# Antibody variants against a MoaD/ThiS family protein

The target is a MoaD/ThiS family protein from Chitinophagaceae: MITVLFFGKLAEIAGAKAELQAVASTDELLEQLRLQYPALAAEKYIVAVDKKTITGNTSLTDHCTVALLPPFSGG

The starting antibody Fv, numbered sequentially along each chain, is: VH: QVQLVQSGAEVKKPGASVKVSCKASGYTFTDYYMHWVRQAPGQGLEWMGYIKPEDGETKYNEKFKGKATMTSDTSASTAYMELSSLRSDDTAVYYCARGGEYGYEALDYWGQGTTVTVSS VL: DIVMTQSPSTLSASVGDRVTITCKASQSVGWILAWYQQKPGKAPKLLISDADDLQSGVPSRFSGSGSGTEFTLTISSLQPDDFATYFCQQYMSETHTFGQGTKLEIK

Modelled complex:
């Protein structure tokens, strides 16, 4: 299982927390999240894996935590 | 080695303005948010706002909108904060502090502080 | 704005004591909380980022814990160098906020 945390206005779309079956990468995870929560497709966000911000597709391990955070300054 | 060096102490009269500088070295200045923090005598820390030097985008604490103006000069790796219409309750130490690249980071390096004293 | 409330405001302790300082957020900040130490006349120094990530060069007697709305800073065995003022800070929202500070004094 992978824990996903949603902050700010993203939590209004998806709730504060979701549990998903483990997937191999952040690209796969984000695709599944967009299918489950279609309104996320219209949003910008920063992704963090185990509290570390990432910029590209990143490998995921079982039981990791992924956070979606609104960008600063509307960015 | 990351270093933030601020301009020297200032003594001002009410109604004047002051511009504090913060020269950065030891890292890529444009990649990191620069924050400003105020500490009045004997008081706690008060966040004033930030600038991202890459694009000049700013965010101000509502308390300091109209009081503070944050700018940067990327060619000099220097951030500035100007305080306008100074009053005696603007007397404080003003710090610059480096944030991170994404905005969700703590303030890891601090300038030495600039004391601004406003007295009639 | 997210209000950060520290307790206690002042703490008296002896060298060798274990001390705990608490920081409460008015709404969830996840792990996005830091602790700073400040000595008189000096700039604040970052001790802990992201609730529990000890900064390079900070003694291992310092530790952080918590998530969401309640966080603690613990000093496992006080040393003379630890008498200072401690601040928590949330950086989850664009409007950052500090706690009011906890002054740690020698008993």
């Amino acid at each position: 299982m992978i824990t996903v945390l949603f902050f700010g206005k993203l939590a209004e779309i998806a709730g504060a927390k979701a549990e998903l079956q483990a997937v191999a990468s952040t690209d796969e995870l984000l695709e599944q999240l967009r299918l489950q929560y279609p309104a996320l497709a219209a949003e910008k966000y920063i992704v963090a894996v185990d509290k570390k911000t990432i910029t590209g597709n990143t490998s995921l391990t079982d039981h990791c935590t992924v956070a979606l955070l609104p960008p600063f300054s509307g960015g | 080695q990351v270093q933030l060096v601020q301009s020297g102490a200032e003594v001002k009269k009410p109604g004047a303005s002051v511009k504090v500088s913060c020269k950065a070295s030891g890292y890529t200045f444009t990649d990191y948010y620069m924050h400003w923090v105020r500490q009045a005598p004997g008081q706690g820390l008060e966040w004033m706002g930030y600038i991202k030097p890459e694009d000049g985008e700013t965010k101000y604490n509502e308390k300091f909108k109209g009081k503070a103006t944050m700018t940067s000069d990327t060619s000099a790796s220097t951030a500035y904060m100007e305080l306008s219409s100074l009053r005696s309750d603007d007397t404080a130490v003003y710090y610059c502090a480096r944030g991170g690249e994404y905005g969700y980071e703590a303030l890891d390096y601090w300038g030495q502080g600039t004391t601004v004293t406003v007295s009639s | 704005d997210i209000v950060m409330t520290q307790s206690p405001s002042t703490l008296s302790a002896s060298v060798g004591d274990r001390v705990t300082i608490t920081c409460k957020a008015s709404q969830s900040v996840g792990w996005i909380l830091a602790w700073y130490q400040q000595k008189p006349g000096k700039a604040p120094k970052l001790l802990i980022s992201d609730a529990d990530d000890l900064q390079s060069g900070v003694p291992s007697r310092f530790s952080g814990s918590g998530s969401g709305t309640e966080f603690t800073l613990t000093i496992s065995s006080l040393q003379p160098d630890d008498f200072a003022t401690y601040f928590c800070q949330q950086y989850m929202s664009e409007t950052h906020t500090f706690g009011q500070g906890t002054k740690l004094e020698i008993k």

All structures and binding effects here are computed, not measured.

## Light-chain p.Ile32Arg

Does the antibody attach better after this replacement?

No, it is predicted to attach less well. In CDR-L1, Ile32 only grazes target Leu69, and the arginine variant cannot be placed reliably. A long, charged side chain probably suits this nonpolar spot poorly.

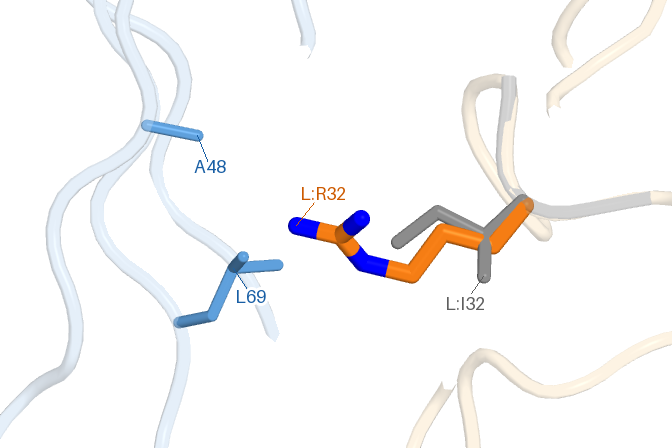
Light-chain p.Ile32Arg is overlaid on the earlier pose, old side chain gray and new orange, with target Ala48 and Leu69 blue. Dashes in these pictures mark polar contacts in a single prediction; a bond that most other predictions lack is treated as absent in the text.

## Heavy-chain p.Tyr104Leu

Should we expect leucine here to improve the antibody?

No, expect a large decline. Tyr104 in CDR-H3 rests against target Ile46, Leu69, Pro70 and Phe72 and hydrogen-bonds to the Pro70 backbone. Leucine has neither ring nor hydroxyl, which may explain why no dependable complex emerges.

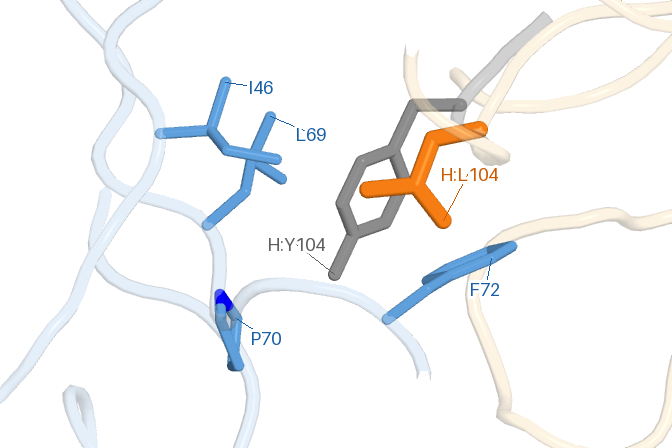
Heavy-chain p.Tyr104Leu is overlaid near target Ile46, Leu69, Pro70 and Phe72.

## Light-chain p.Gly30Ala and p.Trp31Phe

How does this pair compare with the best design so far?

It probably underperforms. In CDR-L1, Gly30 brushes target Phe7, while Trp31 covers target Phe7, Ala48, Lys51 and Ala67. A smaller ring may cover less, but the variant's placement is uncertain and the two effects cannot be separated.

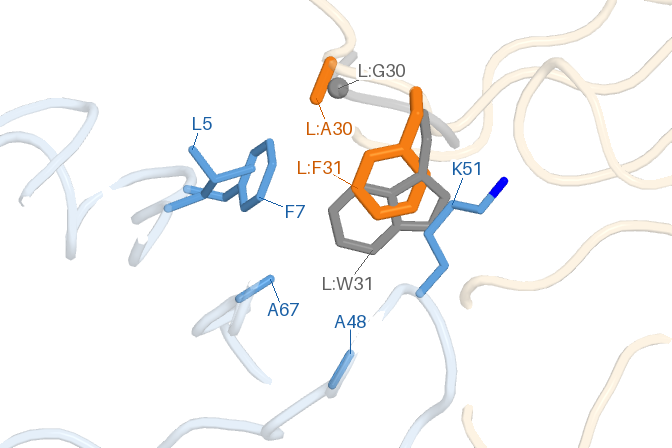
Light-chain p.Gly30Ala and p.Trp31Phe are overlaid near target Phe7, Lys51 and Ala67.

## Heavy-chain p.Tyr104Gly

Would this variant lose grip on the target?

Yes, its predicted grip loosens. Glycine removes the side chain spanning target Ile46, Leu69, Pro70 and Phe72, leaving no reliable binding arrangement. The contacts do not explain why it costs less than leucine.

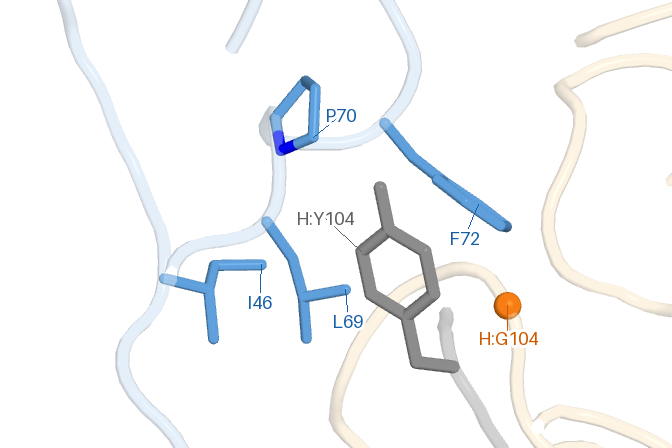
Heavy-chain p.Tyr104Gly is overlaid beside target Ile46, Leu69, Pro70 and Phe72.

## Heavy-chain p.Glu57Val

What is the verdict on valine here?

Favourable: predicted binding goes up, making this the best design so far. Glu57 in CDR-H2 lies against target Ser73, whereas valine only skims Ser73 and Gly74. Meanwhile, heavy-chain Lys59 meets target Gly74, and light-chain Glu94 hydrogen-bonds to that glycine's backbone. Light-chain Asp50 settles against target Lys51, though light-chain Met92 loses target Leu69. The benefit may be indirect, with removal of a negative charge helping other residues engage the target's tail.

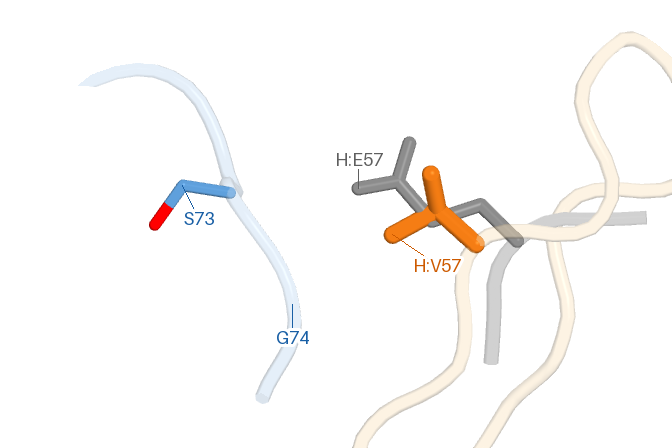
Heavy-chain p.Glu57Val appears with target Ser73 and Gly74.

## Light-chain p.Asp50Asn and p.His96Gln

Does the antibody attach better with these two replacements?

Yes, it is predicted to, and both are kept. In CDR-L2, Asn50 retains the backbone hydrogen bond with target Lys51 but gives up aspartate's packing there. In CDR-L3, Gln96 grazes target Phe72 just as histidine does, and light-chain Met92 regains target Leu69. That restored nonpolar contact may help, but neither replacement can take the credit alone.

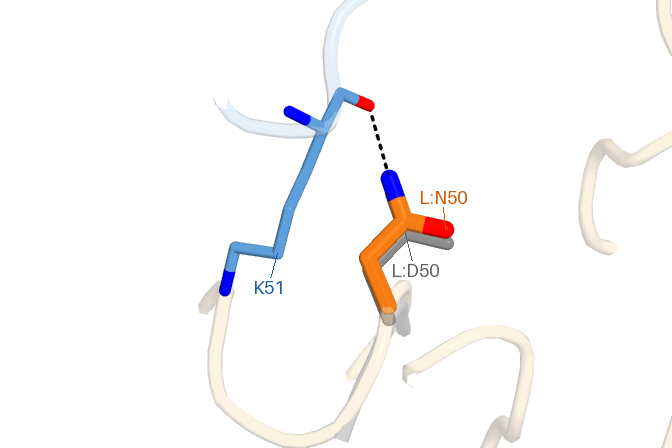
Light-chain p.Asp50Asn appears with target Lys51.

## Light-chain p.Trp31Phe

Should we expect improvement from this replacement by itself?

No, expect a steep decline. Tryptophan lies across target Phe7, Lys51 and Ala67, and with phenylalanine the antibody finds no convincing position. The broad double ring seems to supply coverage that a single ring cannot.

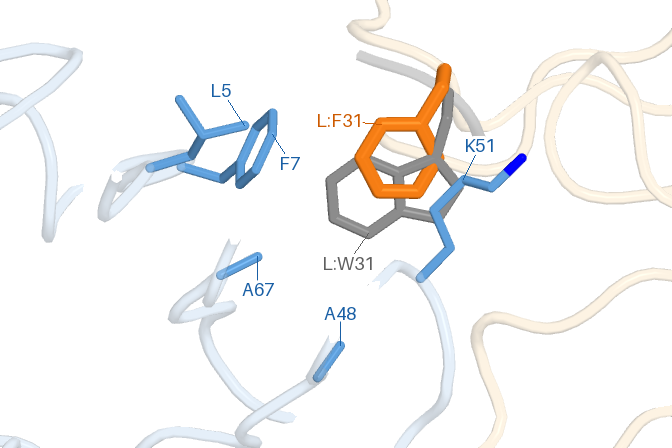
Light-chain p.Trp31Phe is overlaid near target Phe7, Lys51 and Ala67.

## Heavy-chain p.Tyr104Leu and light-chain p.Trp31Phe

How does this combination fare against the best design so far?

It is predicted to underperform by a wide margin. The antibody sits differently: heavy-chain Leu104 meets target Phe7, Pro70 and Phe72, without tyrosine's hydrogen bond or its contacts with Ile46 and Leu69. Light-chain Phe31 leaves the tryptophan's site for target Ala11, Gly15 and Ala16. The two original aromatics probably help fix the orientation.

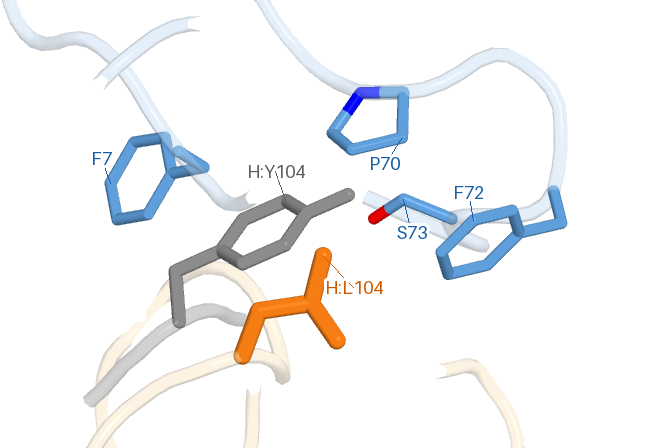
Heavy-chain p.Tyr104Leu appears near target Phe7, Pro70 and Phe72, with the old antibody overlaid on the new pose.

## Heavy-chain p.Gly103Asn and light-chain p.Gly30Arg

Would replacing these glycines loosen the grip?

Yes, the modelled grip loosens greatly. Heavy-chain Gly103 in CDR-H3 lightly touches target Phe72, as light-chain Gly30 does target Phe7. The variant yields no trustworthy complex. Either larger side chain could crowd the interface or distort its loop.

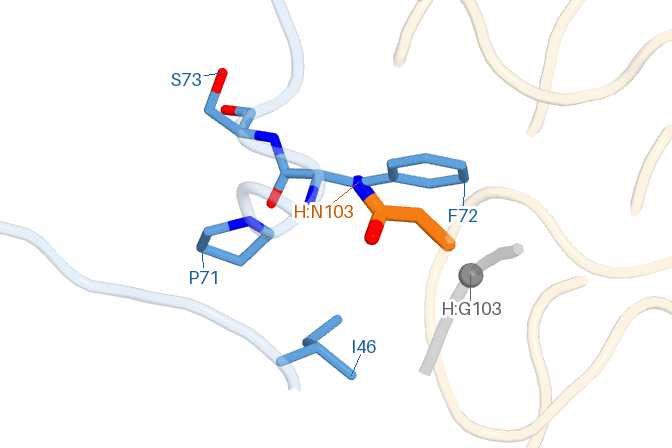
Heavy-chain p.Gly103Asn is overlaid near target Ile46, Pro71, Phe72 and Ser73.

## Light-chain p.Trp31Tyr

What verdict does tyrosine earn here?

Strongly unfavourable: predicted binding falls sharply. Tryptophan's fit against target Phe7, Lys51 and Ala67 gives way to an uncertain placement. A hydroxyl apparently does not make up for a smaller ring.

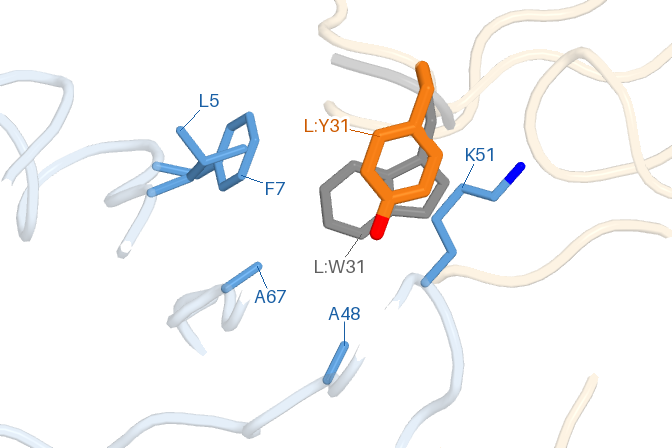
Light-chain p.Trp31Tyr is overlaid beside target Phe7, Lys51 and Ala67.

## Light-chain p.Ile32Tyr

Does the antibody attach better with a ring at this position?

No, it is predicted to attach far less well. Isoleucine makes only glancing contact with target Leu69, yet tyrosine, like arginine, leaves the complex unresolved. Both results suggest little room for a larger, more polar side chain.

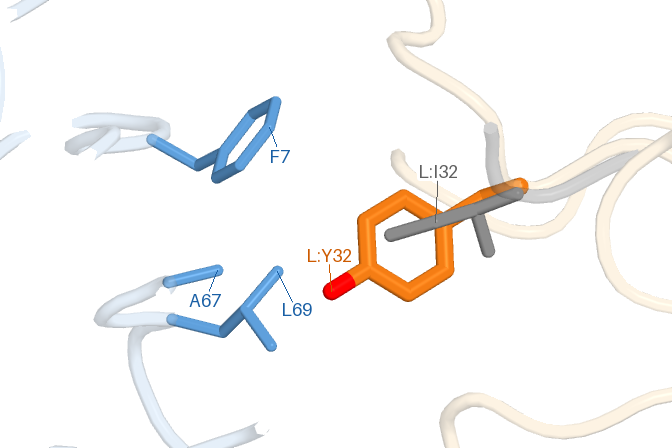
Light-chain p.Ile32Tyr is overlaid near target Phe7, Ala67 and Leu69.

## Light-chain p.Tyr91Phe and p.Glu94Asp

Should we expect these CDR-L3 replacements to help?

No, expect a decline. Either ring at position 91 just brushes target Phe72. Asp94 keeps glutamate's contact with target Phe72 and its hydrogen bonds to the Ser73 and Gly74 backbone, adding a bond to Ser73. Heavy-chain Glu105 also gains one to target Thr53. These contacts do not explain the decline, so extra hydrogen bonds are no guarantee of improvement.

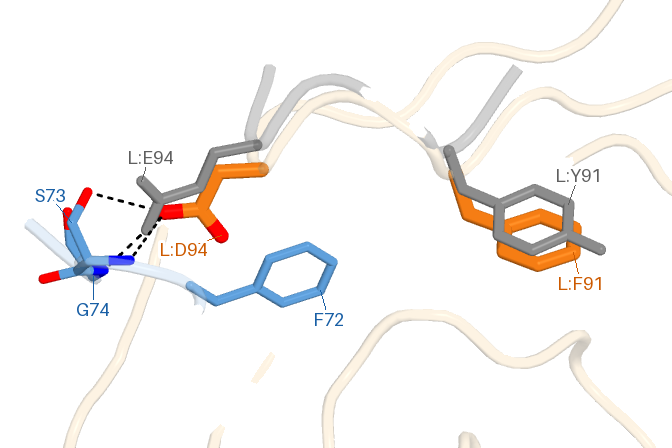
Light-chain p.Tyr91Phe and p.Glu94Asp appear with target Phe72, Ser73 and Gly74.

## Heavy-chain p.Tyr102His

How does this variant compare with the best design so far?

It is predicted to outperform it by a wide margin, and takes its place. Tyr102 in CDR-H3 simply leans on target Thr53 and Thr55. Histidine nestles against target Ile46 and Thr53 and hydrogen-bonds to the Ile54 backbone and to Thr55. Heavy-chain Glu105 also bonds to target Thr53. A compact ring whose nitrogens can donate and accept hydrogen bonds seems well matched to this threonine-bearing stretch.

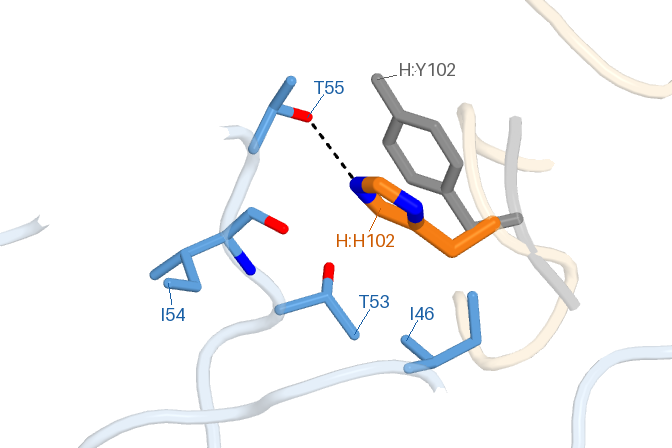
Heavy-chain p.Tyr102His appears with target Ile46, Thr53, Ile54 and Thr55.

## Light-chain p.Trp31Phe

With heavy-chain His102 present, would this replacement cost any grip?

Yes, the predicted grip loosens. Phenylalanine stays on target Lys51 and Ala67 but loses tryptophan's contact with Phe7. Light-chain Ile32 now presses against target Leu69, apparently too little to compensate for the smaller ring's shorter reach.

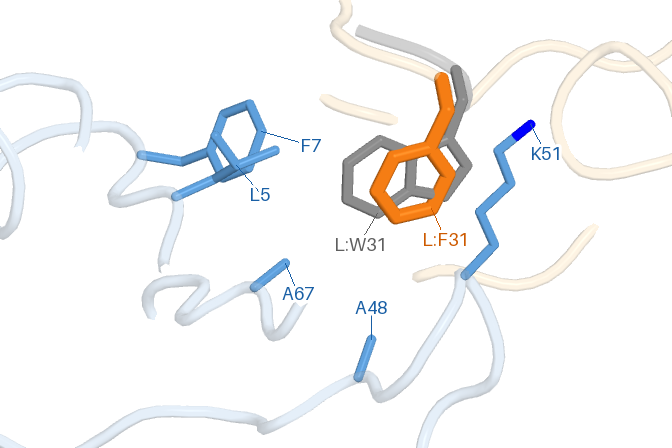
Light-chain p.Trp31Phe appears with target Phe7, Lys51 and Ala67.

## Heavy-chain p.Tyr33Leu and light-chain p.Ser93Glu

What is the verdict on this pair?

Very unfavourable: computed binding drops steeply. Heavy-chain Tyr33 in CDR-H1 rests on target Phe72, whereas leucine makes no lasting contact. Light-chain position 93 in CDR-L3 only skims that phenylalanine, before and after. Heavy-chain His102 also loses its hydrogen bond to target Thr55. Lost aromatic packing is a plausible cause, though the added charge may contribute.

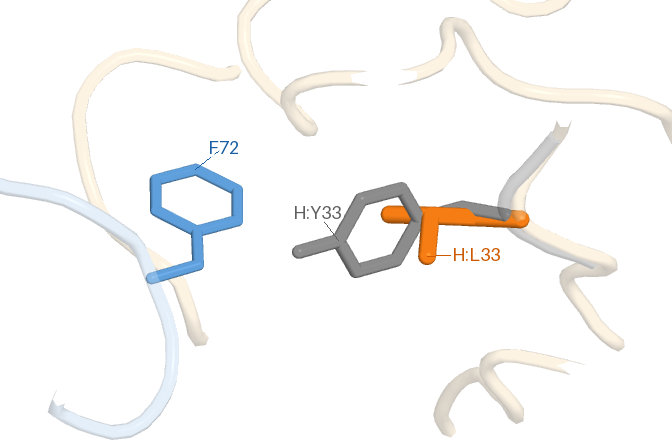
Heavy-chain p.Tyr33Leu appears with target Phe72.

## Light-chain p.Gly30Ala

Does the antibody attach better with this replacement alone?

Yes, it is predicted to attach better, and alanine is carried forward. Glycine has no persistent contact in the preceding design, while alanine's methyl group meets target Phe7. Light-chain Trp31 also reaches target Leu5. The methyl probably fills a small nonpolar gap, which suggests that phenylalanine drives the decline when p.Gly30Ala is paired with p.Trp31Phe, although the backgrounds differ.

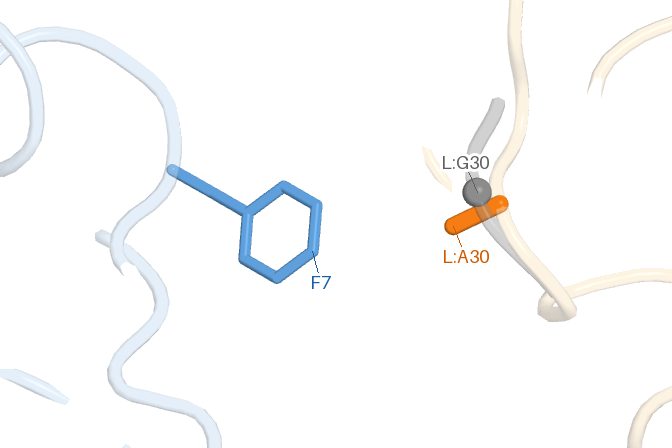
Light-chain p.Gly30Ala appears with target Phe7.

## Heavy-chain p.Tyr104Leu and light-chain p.Asn50Asp

Should we expect a gain from making both replacements?

No, expect a large decline. Light-chain Asn50 hydrogen-bonds to the backbone of target Lys51, and heavy-chain Tyr104 covers the patch around target Pro70. Without them, no reliable complex is found. Losing the tyrosine is the likelier cause, since leucine there is costly even alone.

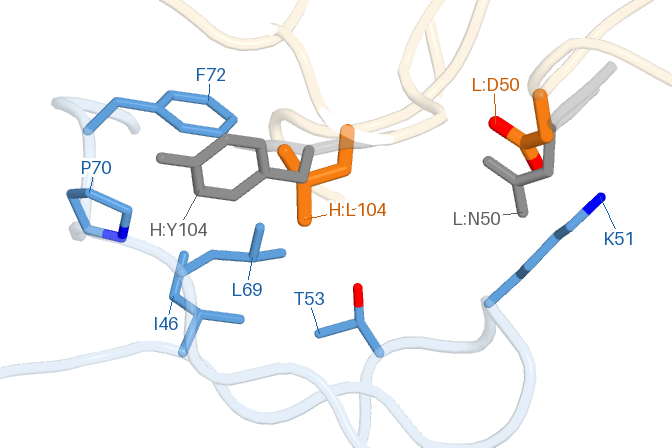
Heavy-chain p.Tyr104Leu and light-chain p.Asn50Asp appear with target Ile46, Lys51, Pro70 and Phe72.

## Heavy-chain p.Tyr104Ile and light-chain p.Met92Phe

How does this pair stand against the best design so far?

It is predicted to fall far short. Heavy-chain Ile104 lacks tyrosine's ring and the hydroxyl for bonding to target Pro70. In CDR-L3, flexible Met92 fits against target Phe7 and Leu69, where a rigid ring might not. The variant's placement is uncertain, and either replacement could be responsible.

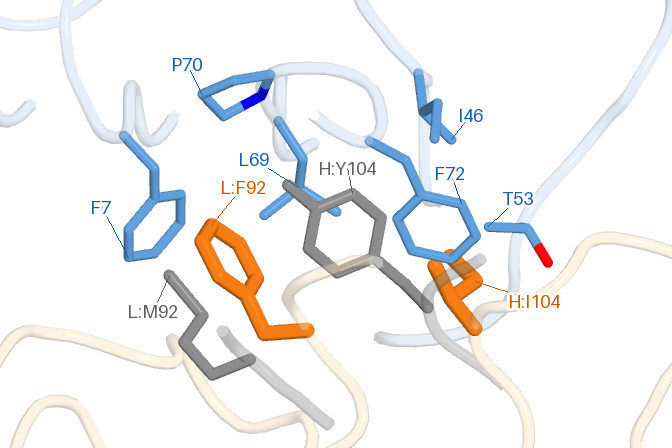
Heavy-chain p.Tyr104Ile and light-chain p.Met92Phe appear with target Phe7, Leu69, Pro70 and Phe72.

## Which design comes out best?

The best design carries heavy-chain p.Glu57Val and p.Tyr102His with light-chain p.Gly30Ala, p.Asp50Asn and p.His96Gln. It is predicted to bind far better than the start, through a confidently modelled interface.

Its sequence is: VH: QVQLVQSGAEVKKPGASVKVSCKASGYTFTDYYMHWVRQAPGQGLEWMGYIKPEDGVTKYNEKFKGKATMTSDTSASTAYMELSSLRSDDTAVYYCARGGEHGYEALDYWGQGTTVTVSS VL: DIVMTQSPSTLSASVGDRVTITCKASQSVAWILAWYQQKPGKAPKLLISNADDLQSGVPSRFSGSGSGTEFTLTISSLQPDDFATYFCQQYMSETQTFGQGTKLEIK

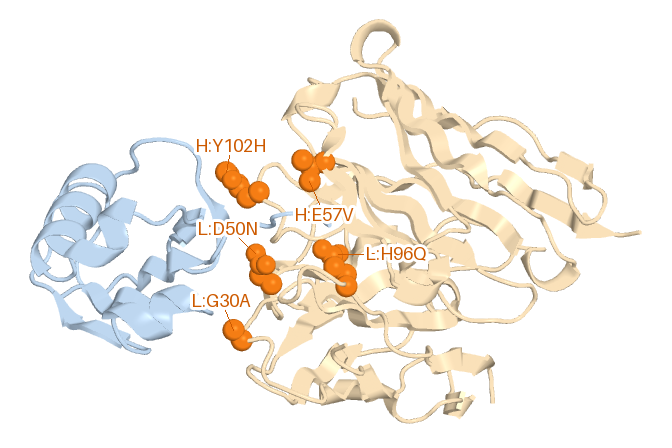
The final complex shows the target pale blue, the antibody pale orange and the replaced side chains as orange spheres.

## What does this target want from a binder?

The predictions favor large aromatics on its nonpolar surface: heavy-chain Tyr104 over target Ile46, Leu69, Pro70 and Phe72, and light-chain Trp31 over target Leu5, Phe7, Lys51 and Ala67. Heavy-chain Tyr33 and Tyr50 add rings against target Phe72, while the light chain's small Ala30 and flexible Met92 meet target Phe7.

Around this core, they favor well-placed polar groups, especially heavy-chain His102 bonding to target Ile54 and Thr55. In the final model, light-chain Asn50 bonds to the backbone of target Lys51, and light-chain Asp52 and Asp53 form salt bridges with target Lys51 and Lys52. Light-chain Glu94 and heavy-chain Tyr50, Thr58 and Lys65 hydrogen-bond to the backbone of the target's tail, beside which heavy-chain position 57 does better with valine than glutamate.

The predictions argue against shrinking light-chain Trp31, stripping the ring from heavy-chain Tyr104, or putting bulky polar residues at light-chain position 32.